Engineer: An exposed isoleucine on a helix marks the middle of this site. The target is a resolvase/invertase-type recombinase catalytic domain-containing protein from Nocardia, and the binder is a nanobody.

Target: MTSVQPLAYGYLRSDLLRDRDPNSVEQRLRTAAATLGYALGTIFYEPLPDSGTLPPAFVELVHECRRTEAHTVLTLHGHLSGMSVCCKVLEAILGGHTGATIQEIEPDE

Starting binder: QLQLVESGGGLVQAGGSLRLSCTASGFTILMGWFRQGPGKEREFVASIHFVDDITNYADSVKGRFTISRDNAKNTLYLQMNSLKSEDTAVYYCAAPGWENFSVGLHEENVGYWGKGTRVTVSS

A model of the two together, with the target as the first chain:
């Protein structure tokens, strides 16, 4: 028990994963987390959000980061973009309420 | 819980100027001002996003009022110029609940209100 990895969470847009094997995507995030020194916890999957309000899975992510004091969220390129609330606002809300930052992992395929 | 404390209200003659302030006790991404005149419904005045400083104004105040903020003091300002008698109202500082955030500030998404500060414009 000489190393305890801090917790990180995942955030992925379900609509951007239609042509991908979800187990492969999840494993890629888990491998990236381990490489960065984190144990990967819950991956929050965002359905088709578009209402001019905060995406619901993003809200749950913020709550979980506050509860567990996790400060790292892993996602894939583009998964925070193209929603009604822009990515800079999402990052500011997460950071302001939890201190957490988002790290994009590029798919290497 | 976010607390909002307004100041700067008072009596001013028509054509005059007044600057309202609102200090927030914690993080917020969007703040603004509403006002309620005698016998009227509360109405939107102005808002500012704290990430990109995008501002919005009600048509009745465009060109006369300027909303701004001071990040170091966590303070919102409303500079009111060319005041008219119809600007007489209680002015409320407002912020959305973070979970109910949307791209705009609307009375239905406000989660935190200040106590209000009275502005009286005499002719």
């Amino acid at each position: 028990m000489t190393s305890v990895q801090p917790l990180a969470y995942g955030y992925l847009r379900s609509d951007l994963l239609r042509d991908r094997d979800p187990n492969s995507v999840e494993q890629r995030l888990r491998t990236a987390a381990a490489t960065l020194g984190y144990a990967l916890g819950t991956i929050f999957y965002e359905p088709l959000p578009d209402s001019g309000t905060l995406p619901p899975a993003f809200v749950e992510l913020v709550h979980e980061c506050r509860r567990t004091e996790a400060h790292t969220v892993l996602t894939l390129h583009g998964h925070l973009s193209g929603m009604s609330v822009c990515c800079k606002v999402l990052e500011a809300i997460l950071g302001g309420h939890t201190g957490a930052t988002i790290q994009e992992i590029e798919p290497d395929e | 819980q976010l607390q909002l404390v307004e100041s700067g209200g008072g009596l001013v003659q028509a054509g005059g100027s007044l600057r309202l302030s609102c200090t927030a006790s914690g993080f917020t991404i969007l703040m603004g001002w509403f006002r309620q005149g005698p016998g009227k419904e509360r109405e939107f005045v102005a808002s500012i996003h704290f990430v990109d400083d995008i501002t919005n104004y009600a048509d009745s105040v465009k060109g006369r009022f300027t909303i701004s903020r001071d990040n170091a003091k966590n303070t919102l300002y409303l500079q009111m110029n060319s005041l008219k008698s119809e600007d007489t109202a209680v002015y409320y500082c407002a912020a959305p609940g973070w979970e109910n955030f949307s791209v705009g500030l609307h009375e239905e998404n406000v989660g935190y209100w200040g106590k209000g500060t009275r502005v009286t414009v005499s002719s």

Analyst: None of these binders has been made or assayed; structures and outcomes are predictions. Numbering is sequential along each chain, without an antibody scheme. Each variant changes the binder from the reference, the best design so far.

Engineer: Does phenylalanine 27 to tryptophan make a better or worse binder?

Analyst: A worse one, by prediction. Phe27 lies against the target's Ile93, Gly96 and His97. The variant has no reliable pose, perhaps because the larger ring fits poorly against that helix.

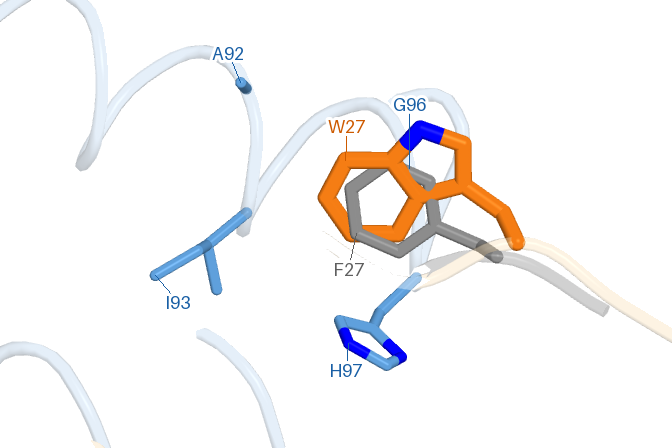
Phenylalanine 27 (gray) to tryptophan (orange), with target Ile93, Gly96 and His97 in blue. Here and below, any dashes link polar atoms that lie close in one sampled model; some don't hold up in repeat predictions, and the text doesn't count them.

Engineer: True or false: phenylalanine 27 to histidine costs binding.

Analyst: True, predicted binding falls. The binder cannot be placed confidently; a smaller, polar ring may be a poor cover for target Ile93.

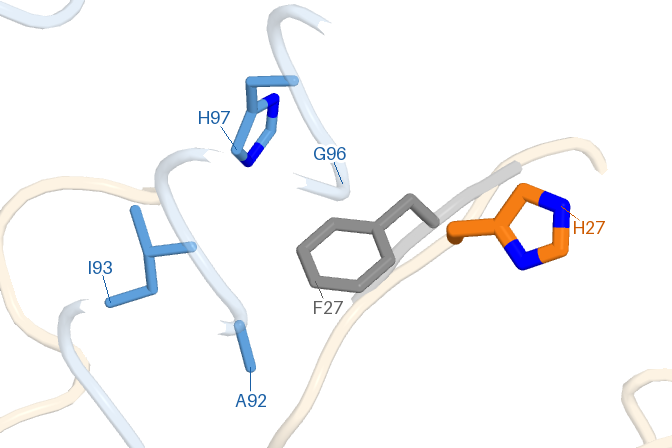
Phenylalanine 27 to histidine, overlaid on the reference pose, near target Ile93 and His97.

Engineer: Does valine 103 to tyrosine improve affinity?

Analyst: Yes, predicted affinity improves, and this becomes the reference. Valine's backbone hydrogen bond to target Gly52 gives way to packing against target Val85 and Val89 and a hydrogen bond to the Cys86 backbone, plausibly suiting a ring with a polar tip. Binder Phe50 and Val51 gain target Ala92 and Val89 respectively, while Phe27 loses Ile93.

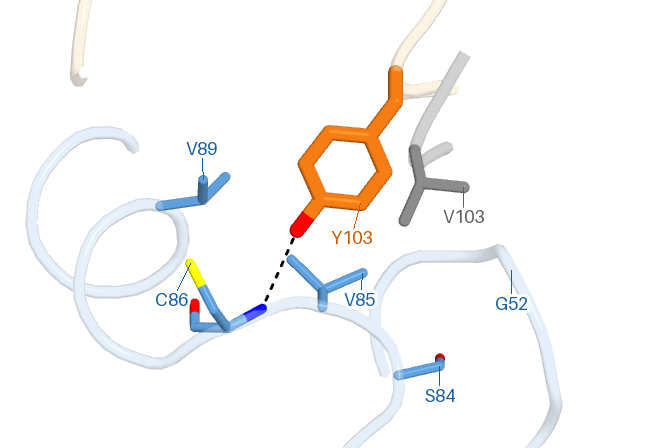
Valine 103 to tyrosine, near target Gly52, Val85, Cys86 and Val89.

Engineer: Is the binder better or worse with phenylalanine 50 to serine?

Analyst: Neither; it is predicted to be comparable, and the reference stands. Serine gives up the ring's contact with target Ala92, which seems dispensable here.

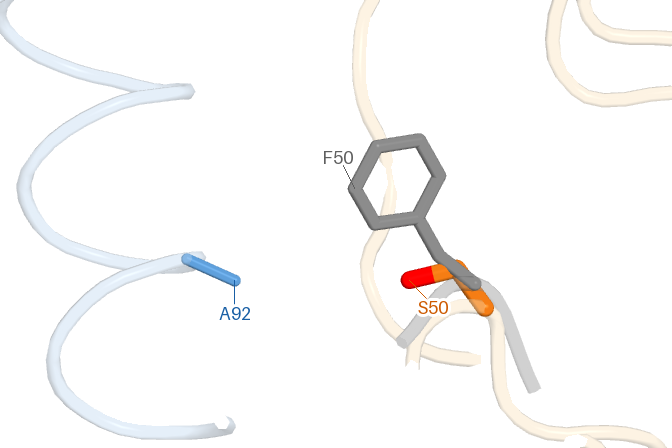
Phenylalanine 50 to serine, near target Ala92.

Engineer: Would isoleucine 29 to methionine plus phenylalanine 101 to isoleucine cost binding?

Analyst: Yes, the predicted loss is large. Ile29 normally meets target Val89 and Ile93, and Phe101 covers target Leu54, Val85 and Val89. Reshaping both leaves no dependable pose, and neither change can be singled out.

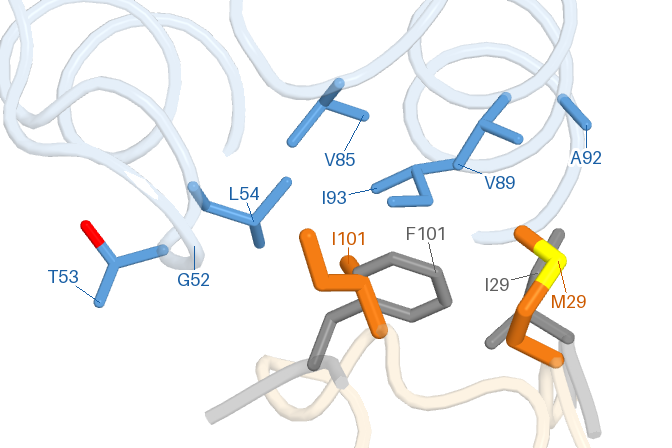
Isoleucine 29 to methionine and phenylalanine 101 to isoleucine, near target Leu54, Val89 and Ile93.

Engineer: Does tryptophan 98 to tyrosine raise affinity?

Analyst: No, predicted affinity drops sharply. Trp98 spans target Leu54, Val59, Val62, His63, Ile93 and His97. With tyrosine the pose is uncertain, probably because a single ring cannot fill that broad surface.

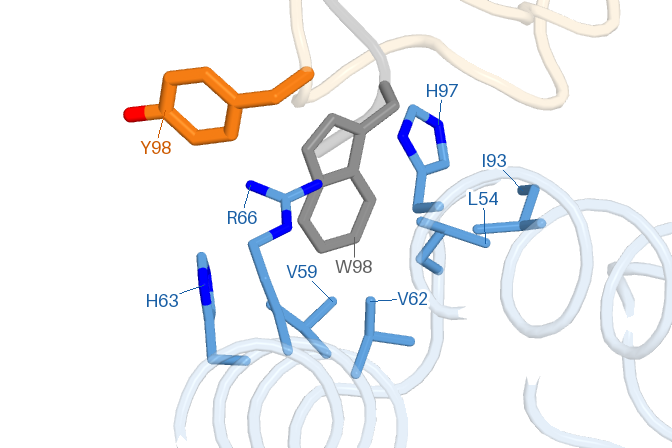
Tryptophan 98 to tyrosine, overlaid on the reference pose, near target Val59, Val62 and His63.

Engineer: Better or worse with phenylalanine 27 to methionine?

Analyst: Worse, as modelled. Methionine keeps target Ala92 and Gly96 but loses His97, and binder Phe50 leaves Ala92. A flexible chain apparently cannot replace the flat ring.

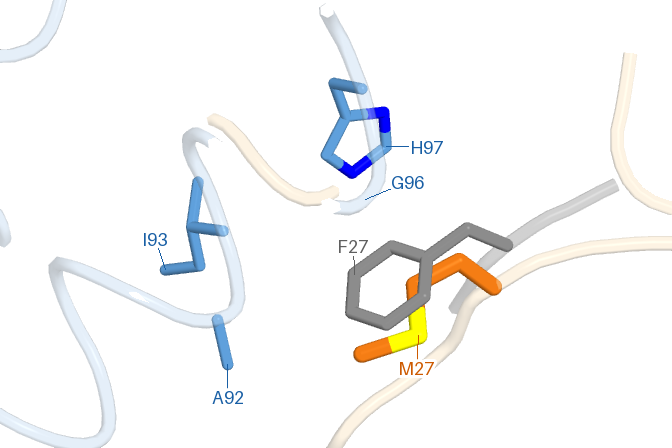
Phenylalanine 27 to methionine, near target Ala92, Gly96 and His97.

Engineer: True or false: isoleucine 54 to serine with serine 102 to threonine weakens binding.

Analyst: False; predicted binding is retained, and the reference is unchanged. Binder position 54 has no lasting contact either way, and position 102 goes from none to grazing target Gly52.

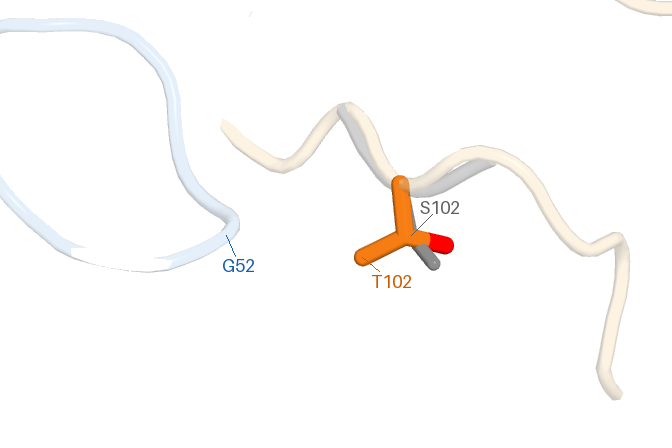
Serine 102 to threonine, near target Gly52.

Engineer: Does affinity improve with histidine 49 to alanine?

Analyst: Yes, computed affinity rises, giving a new reference. Histidine only brushes target Val89, and alanine makes no stable contact, but binder Asp52 gains a salt bridge with target Lys88. Removing bulk may let the loop settle differently.

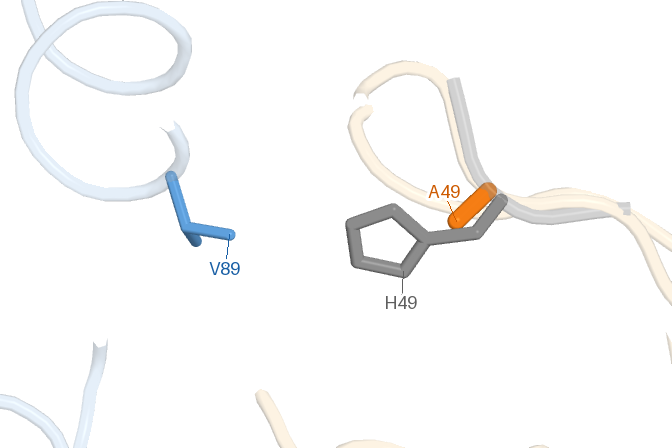
Histidine 49 to alanine, near target Val89.

Engineer: Do isoleucine 29 to leucine and tyrosine 103 to arginine make a better or worse binder?

Analyst: A far worse one, in the prediction. No convincing pose remains to preserve Ile29's packing on target Val89 and Ile93 or Tyr103's contacts with target Val85 and Cys86. Charge may suit this patch poorly, but either change could be responsible.

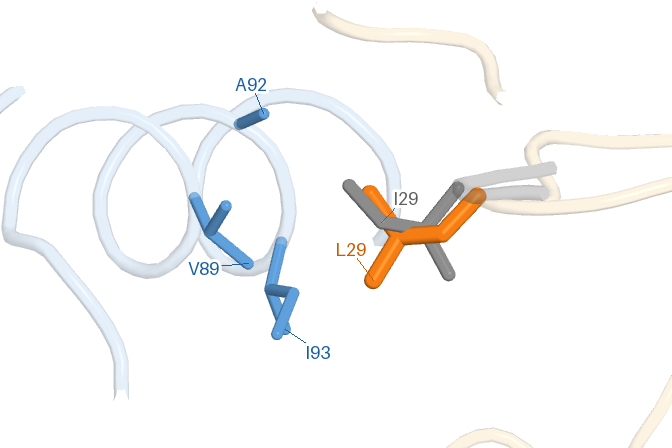
Isoleucine 29 to leucine, near target Val89 and Ile93.

Engineer: Is binding lost with phenylalanine 101 to lysine and tyrosine 103 to threonine?

Analyst: Yes, much of the predicted binding goes. The rings covering target Leu54, Val85 and Val89 give way to a charged chain and a short polar one, and placement becomes unreliable. Lost hydrophobic cover is a likely cause.

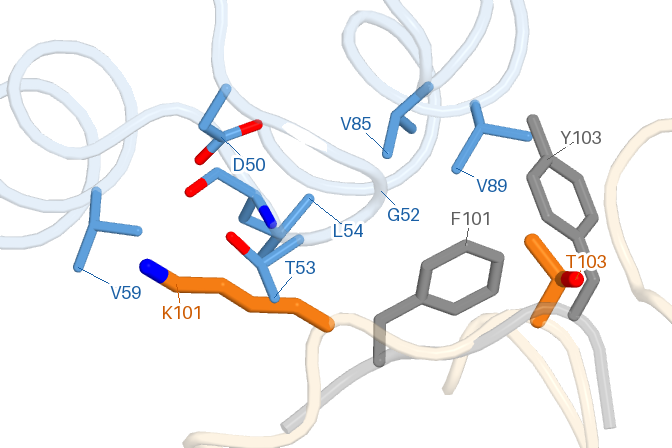
Phenylalanine 101 to lysine and tyrosine 103 to threonine, overlaid on the reference pose, near target Leu54 and Val85.

Engineer: Does isoleucine 29 to leucine with isoleucine 54 to serine improve affinity?

Analyst: No, modelled affinity falls steeply. Leucine keeps target Val89 and Ile93 and adds Ala92, while binder position 54 stays out of contact. However, binder Phe50 loses Ala92, and binder Val51 and Asp52 lose target Lys88, suggesting a disturbed neighbouring loop.

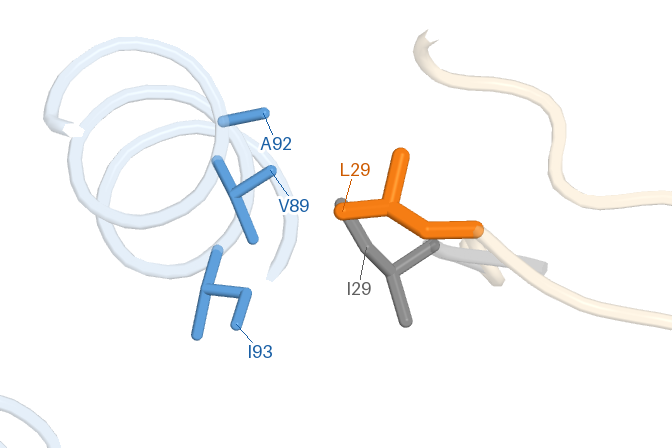
Isoleucine 29 to leucine, near target Val89, Ala92 and Ile93.

Engineer: Better or worse with phenylalanine 27 to leucine and isoleucine 29 to phenylalanine?

Analyst: Far worse, by prediction. The reference pair lines the target helix at Val89, Ala92, Ile93, Gly96 and His97. The new pair is also hydrophobic yet yields no trustworthy pose, so shape probably matters.

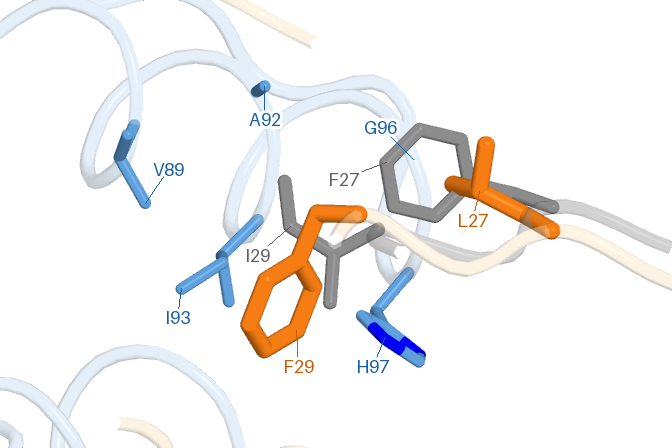
Phenylalanine 27 to leucine and isoleucine 29 to phenylalanine, near target Val89, Ile93 and His97.

Engineer: True or false: isoleucine 29 to leucine alone costs binding.

Analyst: True, and the predicted loss is large. Leucine retains target Ile93 but loses Val89, and the salt bridge to target Lys88 disappears. Moving a side-chain branch seems enough to upset the fit, which could also explain the earlier pairs containing this change.

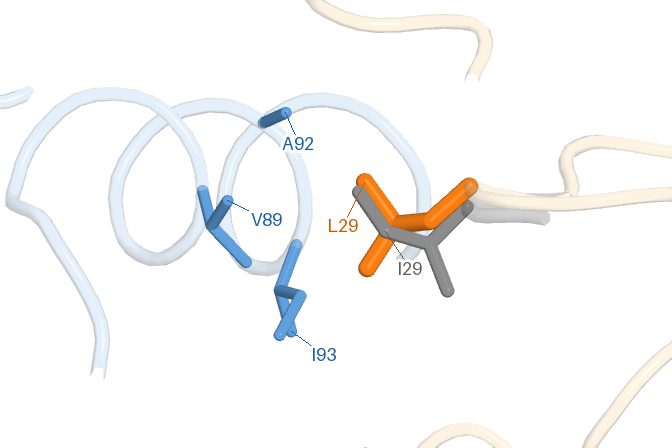
Isoleucine 29 to leucine, beside target Val89 and Ile93.

Engineer: Does valine 51 to leucine with phenylalanine 101 to methionine increase affinity?

Analyst: No, expected affinity is far lower. Val51 rests against target Lys88 and Val89, and Phe101 also meets Val89. The variant's pose is unresolved; added bulk, the missing ring or both may be responsible.

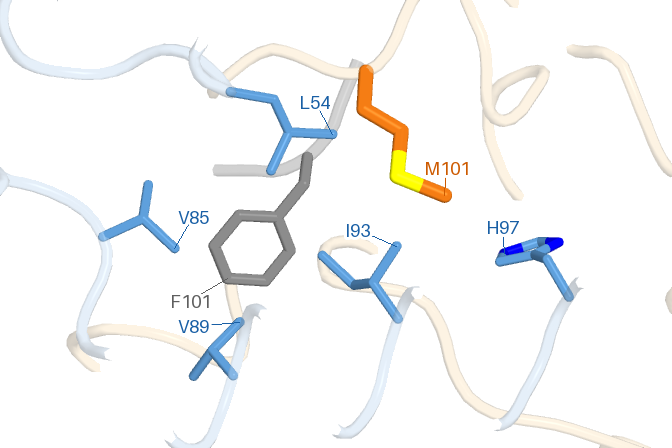
Phenylalanine 101 to methionine, near target Leu54, Val85 and Val89.

Engineer: Does phenylalanine 27 to serine leave a better or worse binder?

Analyst: A far worse one, as computed. Serine is presumably too small and polar to replace the ring against target Ala92, Ile93, Gly96 and His97, and no clear binding arrangement emerges.

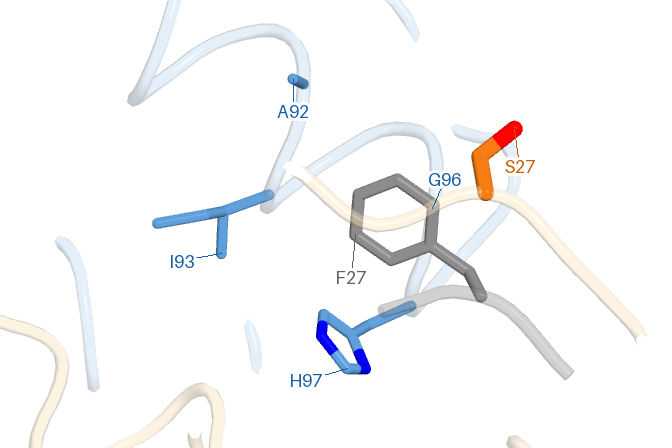
Phenylalanine 27 to serine, near target Ala92, Ile93, Gly96 and His97.

Engineer: Would phenylalanine 50 to tyrosine with glycine 111 to aspartate cost binding?

Analyst: No, it gains predicted binding and becomes the reference. Tyrosine meets target Ala92 as phenylalanine does, and binder position 111 has no persistent contact before or after. The contacts do not explain the gain, and neither change can take sole credit.

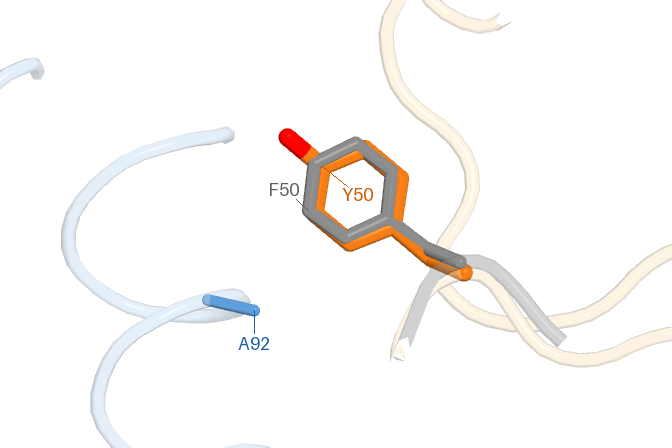
Phenylalanine 50 to tyrosine, near target Ala92.

Engineer: Do isoleucine 29 to valine and phenylalanine 101 to isoleucine improve affinity?

Analyst: No, predicted affinity drops greatly. Valine only skims target Val89 and Ile93. Binder Ile101 loses the ring's packing on target Leu54, Val85 and Val89, just grazing Ile93, and Tyr103 loses its bond to target Cys86. The smaller pair seems to underfill the interface.

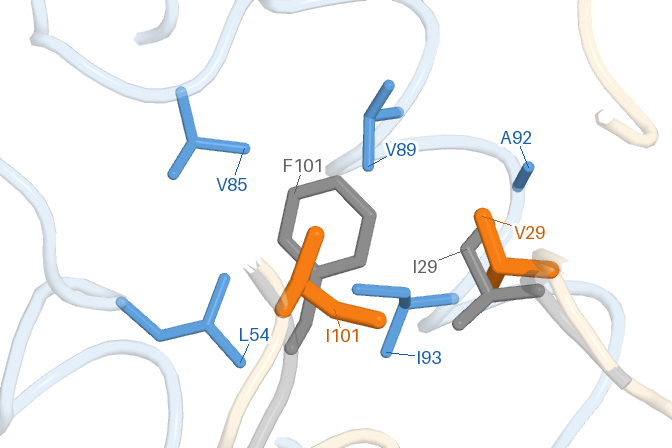
Isoleucine 29 to valine and phenylalanine 101 to isoleucine, near target Leu54, Val89 and Ile93.

Engineer: Which design ranks best overall?

Analyst: The one combining valine 103 to tyrosine, histidine 49 to alanine, phenylalanine 50 to tyrosine and glycine 111 to aspartate. It is predicted to bind far better than the start, with moderate confidence in its interface.

Final binder: QLQLVESGGGLVQAGGSLRLSCTASGFTILMGWFRQGPGKEREFVASIAYVDDITNYADSVKGRFTISRDNAKNTLYLQMNSLKSEDTAVYYCAAPGWENFSYGLHEENVDYWGKGTRVTVSS

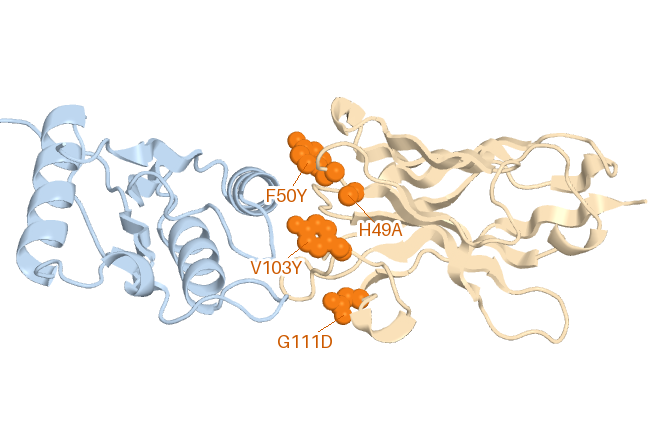
The final complex, with the target pale blue, the binder pale orange and changed side chains as orange spheres.

Engineer: What does this target want from a binder?

Analyst: The predictions favor closely fitted hydrophobic side chains: phenylalanine at 27 against target Gly96 and His97, isoleucine at 29 on Val89 and Ile93, and tryptophan at 98 across the surface around Val62. Phenylalanine at 101 appears to belong with them, though it only changes alongside other positions.

Around that core, they favor tyrosine at 103 reaching the target's Cys86 backbone, and a small alanine at 49, with binder Asp52 paired to target Lys88. Binder Tyr50 and Asp111 are supported only together, while positions 54 and 102 look tolerant. The predictions argue against shrinking the core rings, replacing them with polar or charged side chains, enlarging position 27, or even shifting the branch at 29.